# Substitutions in a minibinder for a clostridial sporulation protein

The binder covers a largely hydrophobic surface made of an exposed strand edge and the helices on either side of it. This surface belongs to the Stage 0 sporulation protein A homolog from Clostridia, of which the sequence shown may be one domain. The 70-residue minibinder pairs its second strand with the target's strand and lays its two helices alongside.

Target sequence: MNVMNGYEAAEKIRELSADVPIVAMTADVIMGVRNKCEESGIYHYISKPFNPDQLIQIIKDIILENESTIDGDTTVLDRKLGLKNMGDNLELYLQVLEEYRNENQDTLERLETAVREKRYVHAAQIVHKVKGSSGSIGAKSLYDAAILLQKALDEENEDEIIPLHQRFAKLLKKLLEELM

Starting binder: SKSRAELQIEAAAENIEKAKNGEVESTEEDLEEFAKENKENDKEAEETGEVLINTFPAPGGAIIFIPFPP

Predicted structure:
């Protein structure tokens, strides 16, 4: 028989992506169903019957759960804070994240060039723009790094610019990877 | 030829990749339509026993919804 069940579908999706979130839409969650789902890589559930608000809420919960800490590294994006800044409007937040990624595709290269050529006013303008948008989406560590780098650029303090630029660039690079 | 289930897995793979590349936009209307589509897919899965995979594209990655028939 070629009828694929939900567990088999989940296993095939896990072969494609080890970490994509999978939501089972199932009757009341019971021990046997939960155990079998977890064996297939399913860790999220929505109970039938459901309405659009329940589906929207689990999407929000999964986005918030995707904040993670890696050994030696922390996530740059605090999605709880960013979503709160957008009035808990998930659609708006997702749109703003996409705009942030699109607007900053070349920011690392532009900033590196400006600093290397000692165009500190231009570099400060780049950093200032990233500072504002970073704070809005919940990237507090990048926002804080932007404050320090902007001050060093405004003062043209080359000894401070070098390490602060390196930290800012590391955080921005990690944030853009988190948004991919 | 490919089964319906194989075609749906391939469609999910494409949507996962689109979400990773930032080729996806989501609006408030898309969220509501996605919720209705999942309700229809769940109903169809209960009637046929076939799984109808649906993908919500998000800028940071896809989220997969799988209906489980009883």

All structures and binding effects here are model predictions, and experiments might show something different. Each round is compared with the baseline, the best design up to that point.

## Round 1: A5N+A62I

Binder Ala5, in the first helix, rests on target Met4, while Ala62, in the second strand, grazes target Val20 and Pro21. The variant ranks lower and is dropped. It cannot be placed reliably on the target, so contacts offer no explanation.

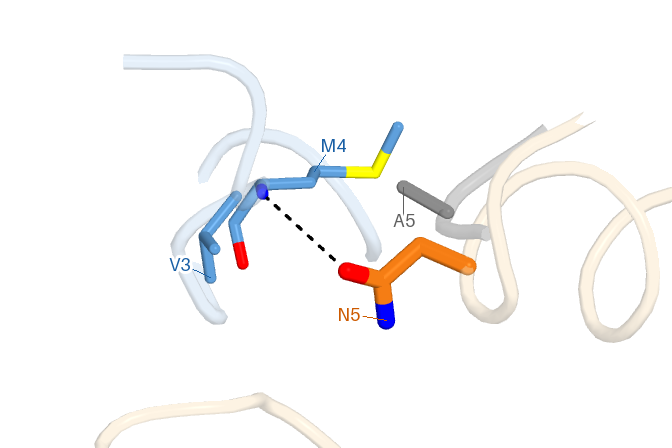
A5N beside target Val3 and Met4, with the old side chain gray, the new one orange and target residues blue. These views use one predicted model apiece and draw its polar contacts as dashes; the text follows the consensus of the predictions, so the two can differ.

## Round 2: I63M+P67T

In the binder's second strand, Ile63 packs against target Ile59 and Ile62, and Pro67 against target Met25. The result is a large predicted gain, and this design becomes the baseline.

Met63 also reaches target Ile63, while Thr67 only brushes target Met25 and Lys48. Binder Lys39 gains packing and a hydrogen bond with target Phe50, although binder Glu46 loses its salt bridge to target Lys48. Methionine's reach may help, as may freeing the strand from proline's rigid ring; the two effects are not separated.

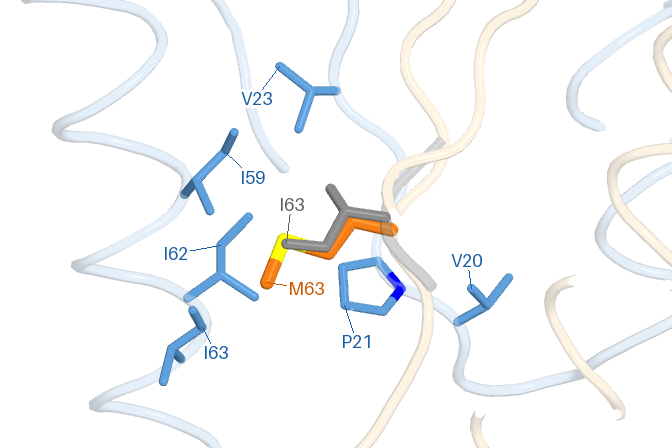
I63M with target Ile59, Ile62 and Ile63.

## Round 3: K39F+T67L

Binder Lys39, in the second helix, lies against target Phe50 and hydrogen-bonds to its backbone; Thr67 skims target Met25 and Lys48. This pair comes out far behind in the prediction.

Phe39 keeps the packing, but its side chain cannot hydrogen-bond. Leu67 takes up the backbone pairing with target Val23 and Met25 that belonged to binder Ile66, suggesting that the strand slips out of register to bury the leucine.

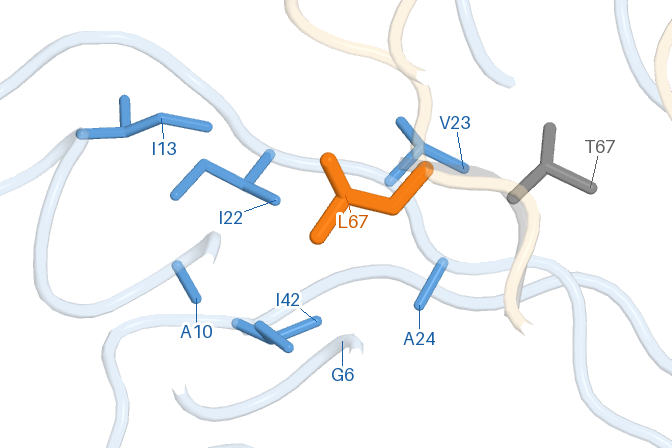
T67L near target Ala10, Ile22 and Val23, with the old binder laid onto the new pose.

## Round 4: E14K+I64V

Binder Glu14, in the first helix, has no lasting target contact. Ile64 touches target Ile13, Val20 and Ile22, and pairs with the backbone of target Pro21 and Val23. The ranking is essentially unchanged, and the baseline stays.

Val64 keeps the pairing and the contact with target Ile13, so the remaining packing appears dispensable.

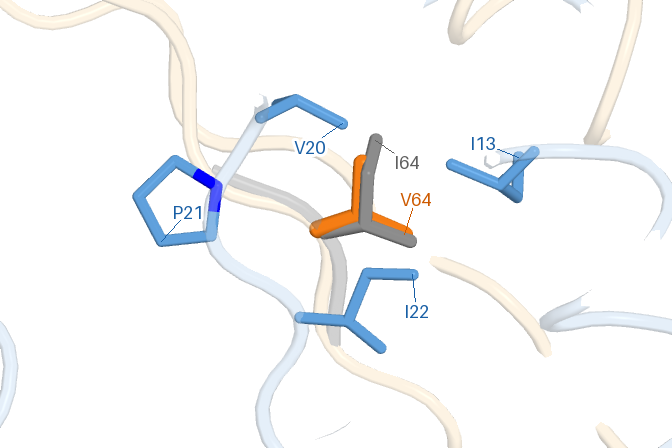
I64V among target Ile13, Val20 and Ile22.

## Round 5: I64V+T67L

Binder Ile64 again starts against target Ile13, Val20 and Ile22, with Thr67 just reaching target Met25 and Lys48. A large predicted loss follows.

Leu67 again pairs with target Val23 and Met25, while Val64 loses its backbone hydrogen bonds and meets target Pro21 and Ile62. Since valine is tolerated in round 4, a leucine-driven shift of the strand is the likely cause.

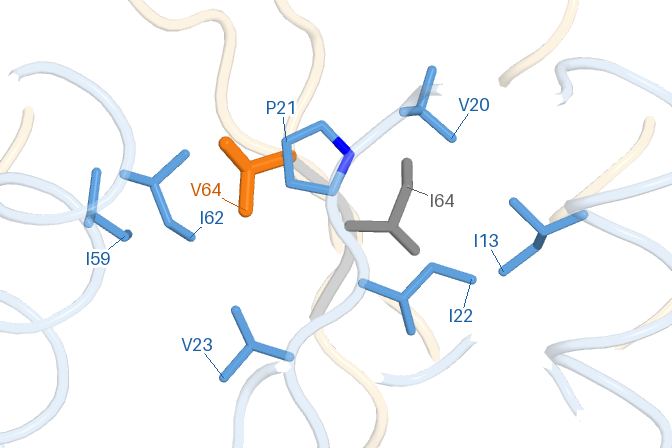
I64V with target Ile13, Pro21 and Ile62.

## Round 6: F34L+V51Q

Binder Phe34, in the second helix, covers target Leu55 and Ile59, and the loop residue Val51 meets target Asn5 and Gly6. The variant is inferior by the score.

Gln51 adds hydrogen bonds to the backbone of target Met4 and Asn5, but Leu34 loses target Ile59, and contacts shift along both binder helices. The new polar bonds probably do not repay the lost hydrophobic packing.

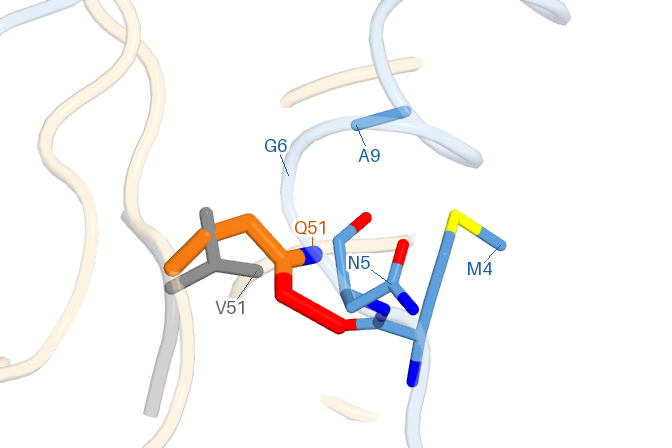
V51Q near target Met4, Asn5 and Gly6, with the old binder laid onto the new pose.

## Round 7: I9W+F56M

In the binder's first helix, Ile9 nestles among target Met4, Ala9, Lys12 and Ile13; in its first strand, Phe56 touches target Ile59. The design ranks far lower.

Met56 retains its partner, but Trp9 merely grazes target Ala9, and binder Ala5, Ala13 and Ile16 lose packing. The bulky indole probably pries the helix away.

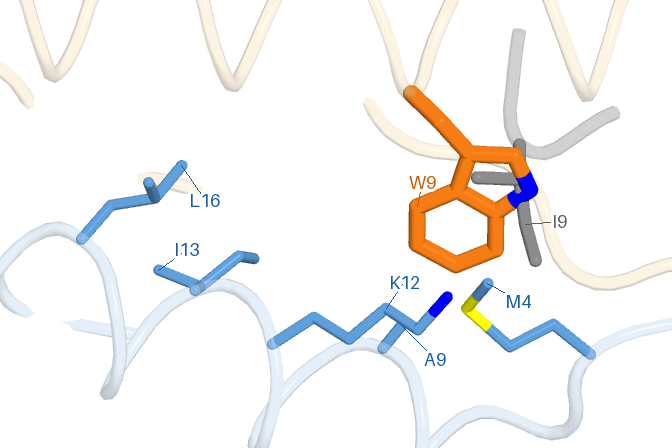
I9W with target Met4, Ala9, Lys12 and Ile13.

## Round 8: T67S+F68A

Binder Thr67 lightly touches target Met25 and Lys48. Phe68, just beyond the strand, sits in a pocket of target Gly6, Tyr7, Ala24, Thr26 and Ile42. These substitutions bring a predicted loss.

Ser67 remains marginal, whereas Ala68 gives up the pocket and a backbone bond to target Met25, keeping only its bond to target Lys48. Removing the ring is the likelier cost.

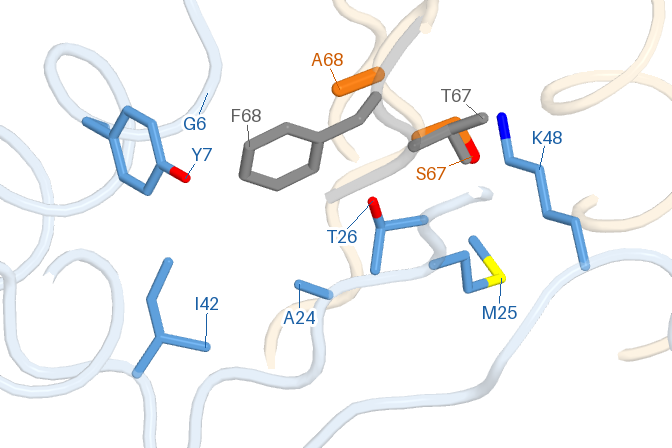
T67S+F68A near target Tyr7, Met25, Thr26 and Ile42.

## Round 9: E6D+N38D

Binder Glu6, in the first helix, brushes target Met4; Asn38, in the second, rests on target Met25 and Leu55. The pair comes out behind in the prediction.

Asp6 stays peripheral and Asp38 keeps the same neighbours, so their contacts explain little. Placing a charge against hydrophobic side chains may be unfavorable, and binder Phe65 also loses target Ile58.

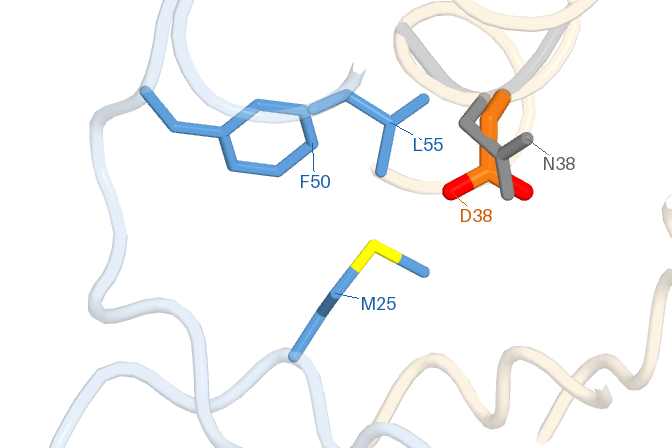
N38D beside target Met25, Phe50 and Leu55.

## Round 10: G60K+M63Q

Binder Gly60, in a loop, just reaches target Asn66, while Met63 spans target Ile59, Ile62 and Ile63. The variant ranks about level with the baseline and is not kept.

Lys60 makes only glancing contact. Gln63 loses target Ile63 but keeps the other two and hydrogen-bonds to the backbone of target Ile59, perhaps an even trade.

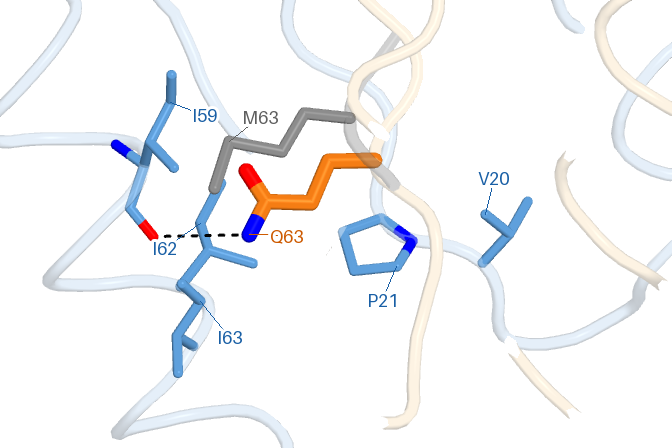
M63Q with target Ile59, Ile62 and Ile63.

## Round 11: S26A+I64V

Binder Ser26, in the loop between the helices, has no stable target partner; Ile64 contacts target Ile13, Val20 and Ile22. This design is superior by the score, and both substitutions join the baseline.

Ala26 brushes target Ile63 and Leu90, Val64 behaves as in round 4, and binder Leu31 gains target Lys60. That earlier neutral result points toward S26A, which may help seat the second helix, but neither substitution is tested alone.

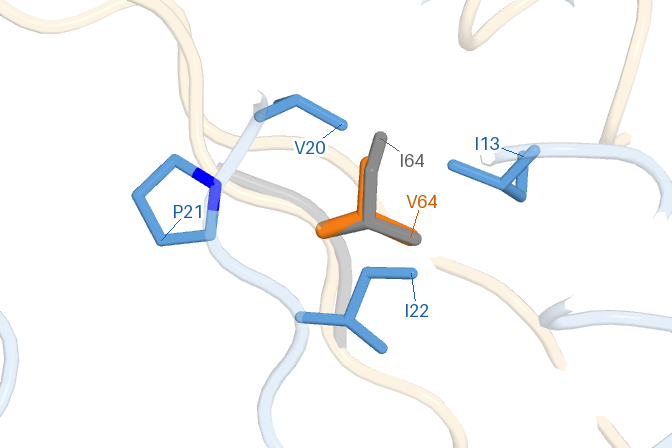
I64V beside target Ile13, Val20, Pro21 and Ile22.

## Round 12: I9D+I66W

Binder Ile9 lies against target Met4, Lys12 and Ile13, and Ile66, in the paired strand, against target Ala9, Ala10 and Ile22. The predicted loss is large.

Asp9 exchanges its packing for a salt bridge with target Lys12. Trp66 keeps the backbone pairing but extends to target Gly6, Ala24 and Ile42, which line the pocket for binder Phe68. Lost burial and crowding could both contribute.

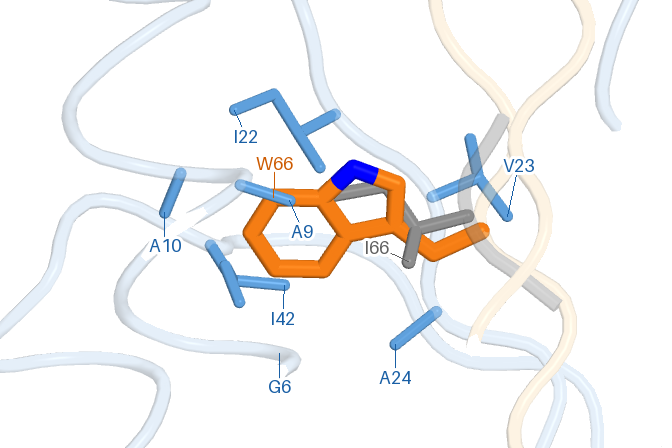
I66W among target Gly6, Ala10, Ile22, Ala24 and Ile42.

## Round 13: I9L+N38S

Binder Ile9 touches target Met4, Lys12 and Ile13, and Asn38 touches target Met25 and Leu55. The variant ranks lower.

Both new residues keep those partners, leaving the cause uncertain. Altered side-chain shapes may loosen the fit elsewhere, since binder Leu31 loses target Lys60 and binder Ile53 loses target Ala9.

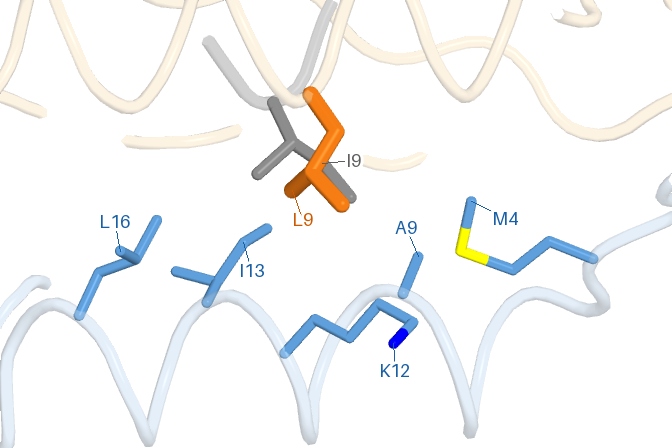
I9L with target Met4, Lys12 and Ile13.

## Round 14: M63N+V64M

Binder Met63 covers target Ile59, Ile62 and Ile63, while Val64 faces target Ile13. By the score, this combination is far inferior.

Met64 recovers target Val20 and Ile22, but Asn63 leaves the isoleucines for target Pro21. Because glutamine is tolerated here, asparagine's shorter reach is a more plausible explanation than polarity alone, though Met64 may share the cost.

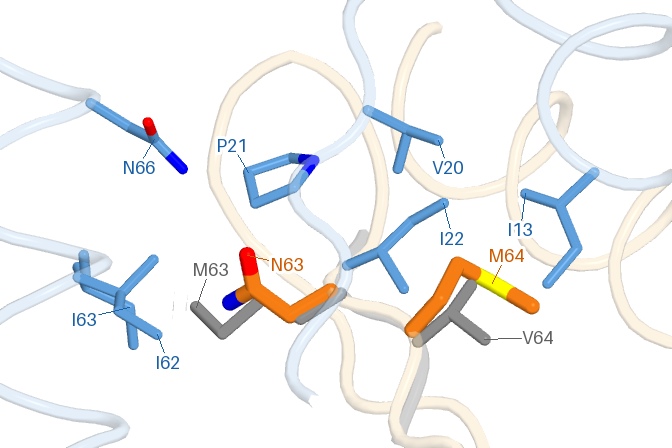
M63N+V64M near target Ile13, Pro21, Ile22 and Ile62.

## Round 15: A35E+F56L

Binder Ala35, in the second helix, fits against target Pro52 and Ile56, and Phe56 against target Ile59. The design falls far behind in the prediction.

Leu56 keeps its partner, while Glu35 meets target Pro52 and Leu55. Binder Leu31 loses target Ile56 and Ile59, and binder Glu28 loses its salt bridge to target Lys60. A long, charged side chain probably displaces the helix from a site suited to alanine.

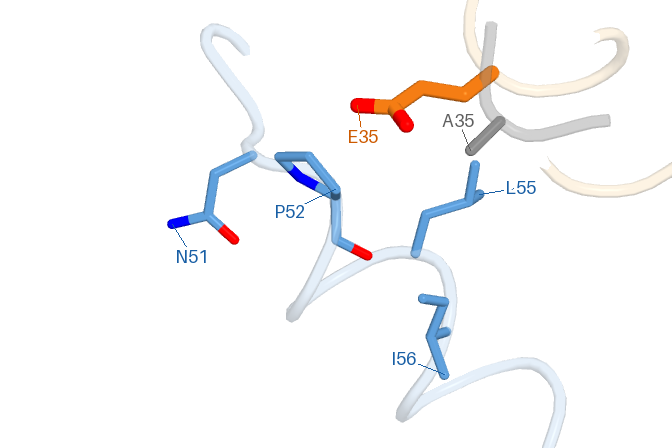
A35E beside target Pro52, Leu55 and Ile56.

## Round 16: K18A+F65L

Binder Lys18, in the first helix, makes no persistent target contact. Phe65, in the paired strand, sits among target Val23, Met25, Leu55, Ile58 and Ile59. The outcome is a predicted loss.

Ala18 likewise has no partner, and Leu65 no longer reaches target Ile58 or Ile59. The smaller side chain probably underfills this hydrophobic site.

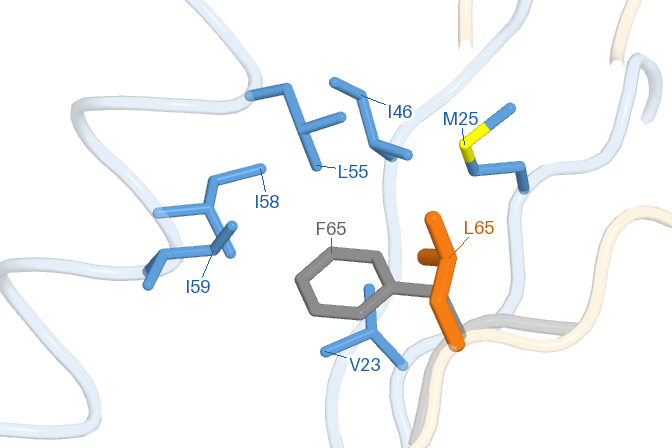
F65L among target Val23, Met25, Leu55, Ile58 and Ile59.

## The final design: S26A+I63M+I64V+P67T

The best design comes from round 11 and includes the substitutions of round 2. It ranks far higher than the start, and its interface is predicted with confidence.

Final binder: SKSRAELQIEAAAENIEKAKNGEVEATEEDLEEFAKENKENDKEAEETGEVLINTFPAPGGAMVFITFPP

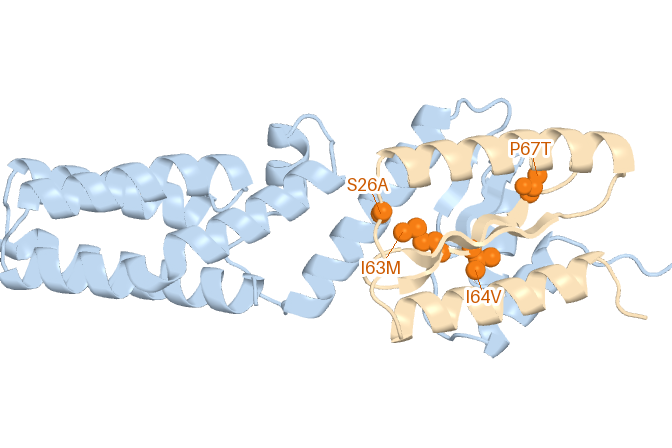
The final complex, with the target pale blue, the binder pale orange and side chains that differ from the start as orange spheres.

## What this target wants from a binder

The predictions favor a strand held in register, with binder positions 64 and 66 pairing with the backbone of target Pro21, Val23 and Met25. Along it they favor a long, flexible side chain at 63, valine or isoleucine at 64, isoleucine at 66, and phenylalanines filling the hydrophobic sites at 65 and 68. Threonine suits position 67, whereas leucine there accompanies a slipped strand both times it appears.

On the binder's helices, the favored design keeps Ile9 against target Met4 and Ile13, and sets Leu31, Phe34 and a small Ala35 against the target helix bearing Leu55 and Ile59. Neutral Asn38 and hydrogen-bonding Lys39 extend that face, flanked by salt bridges to target Lys48 and Lys60.

Because the substitutions come in pairs, these preferences remain inferences. The predictions argue against charge at binder positions 9, 35 and 38, tryptophan at 9 or 66, a short polar residue at 63, and smaller replacements for the interface phenylalanines.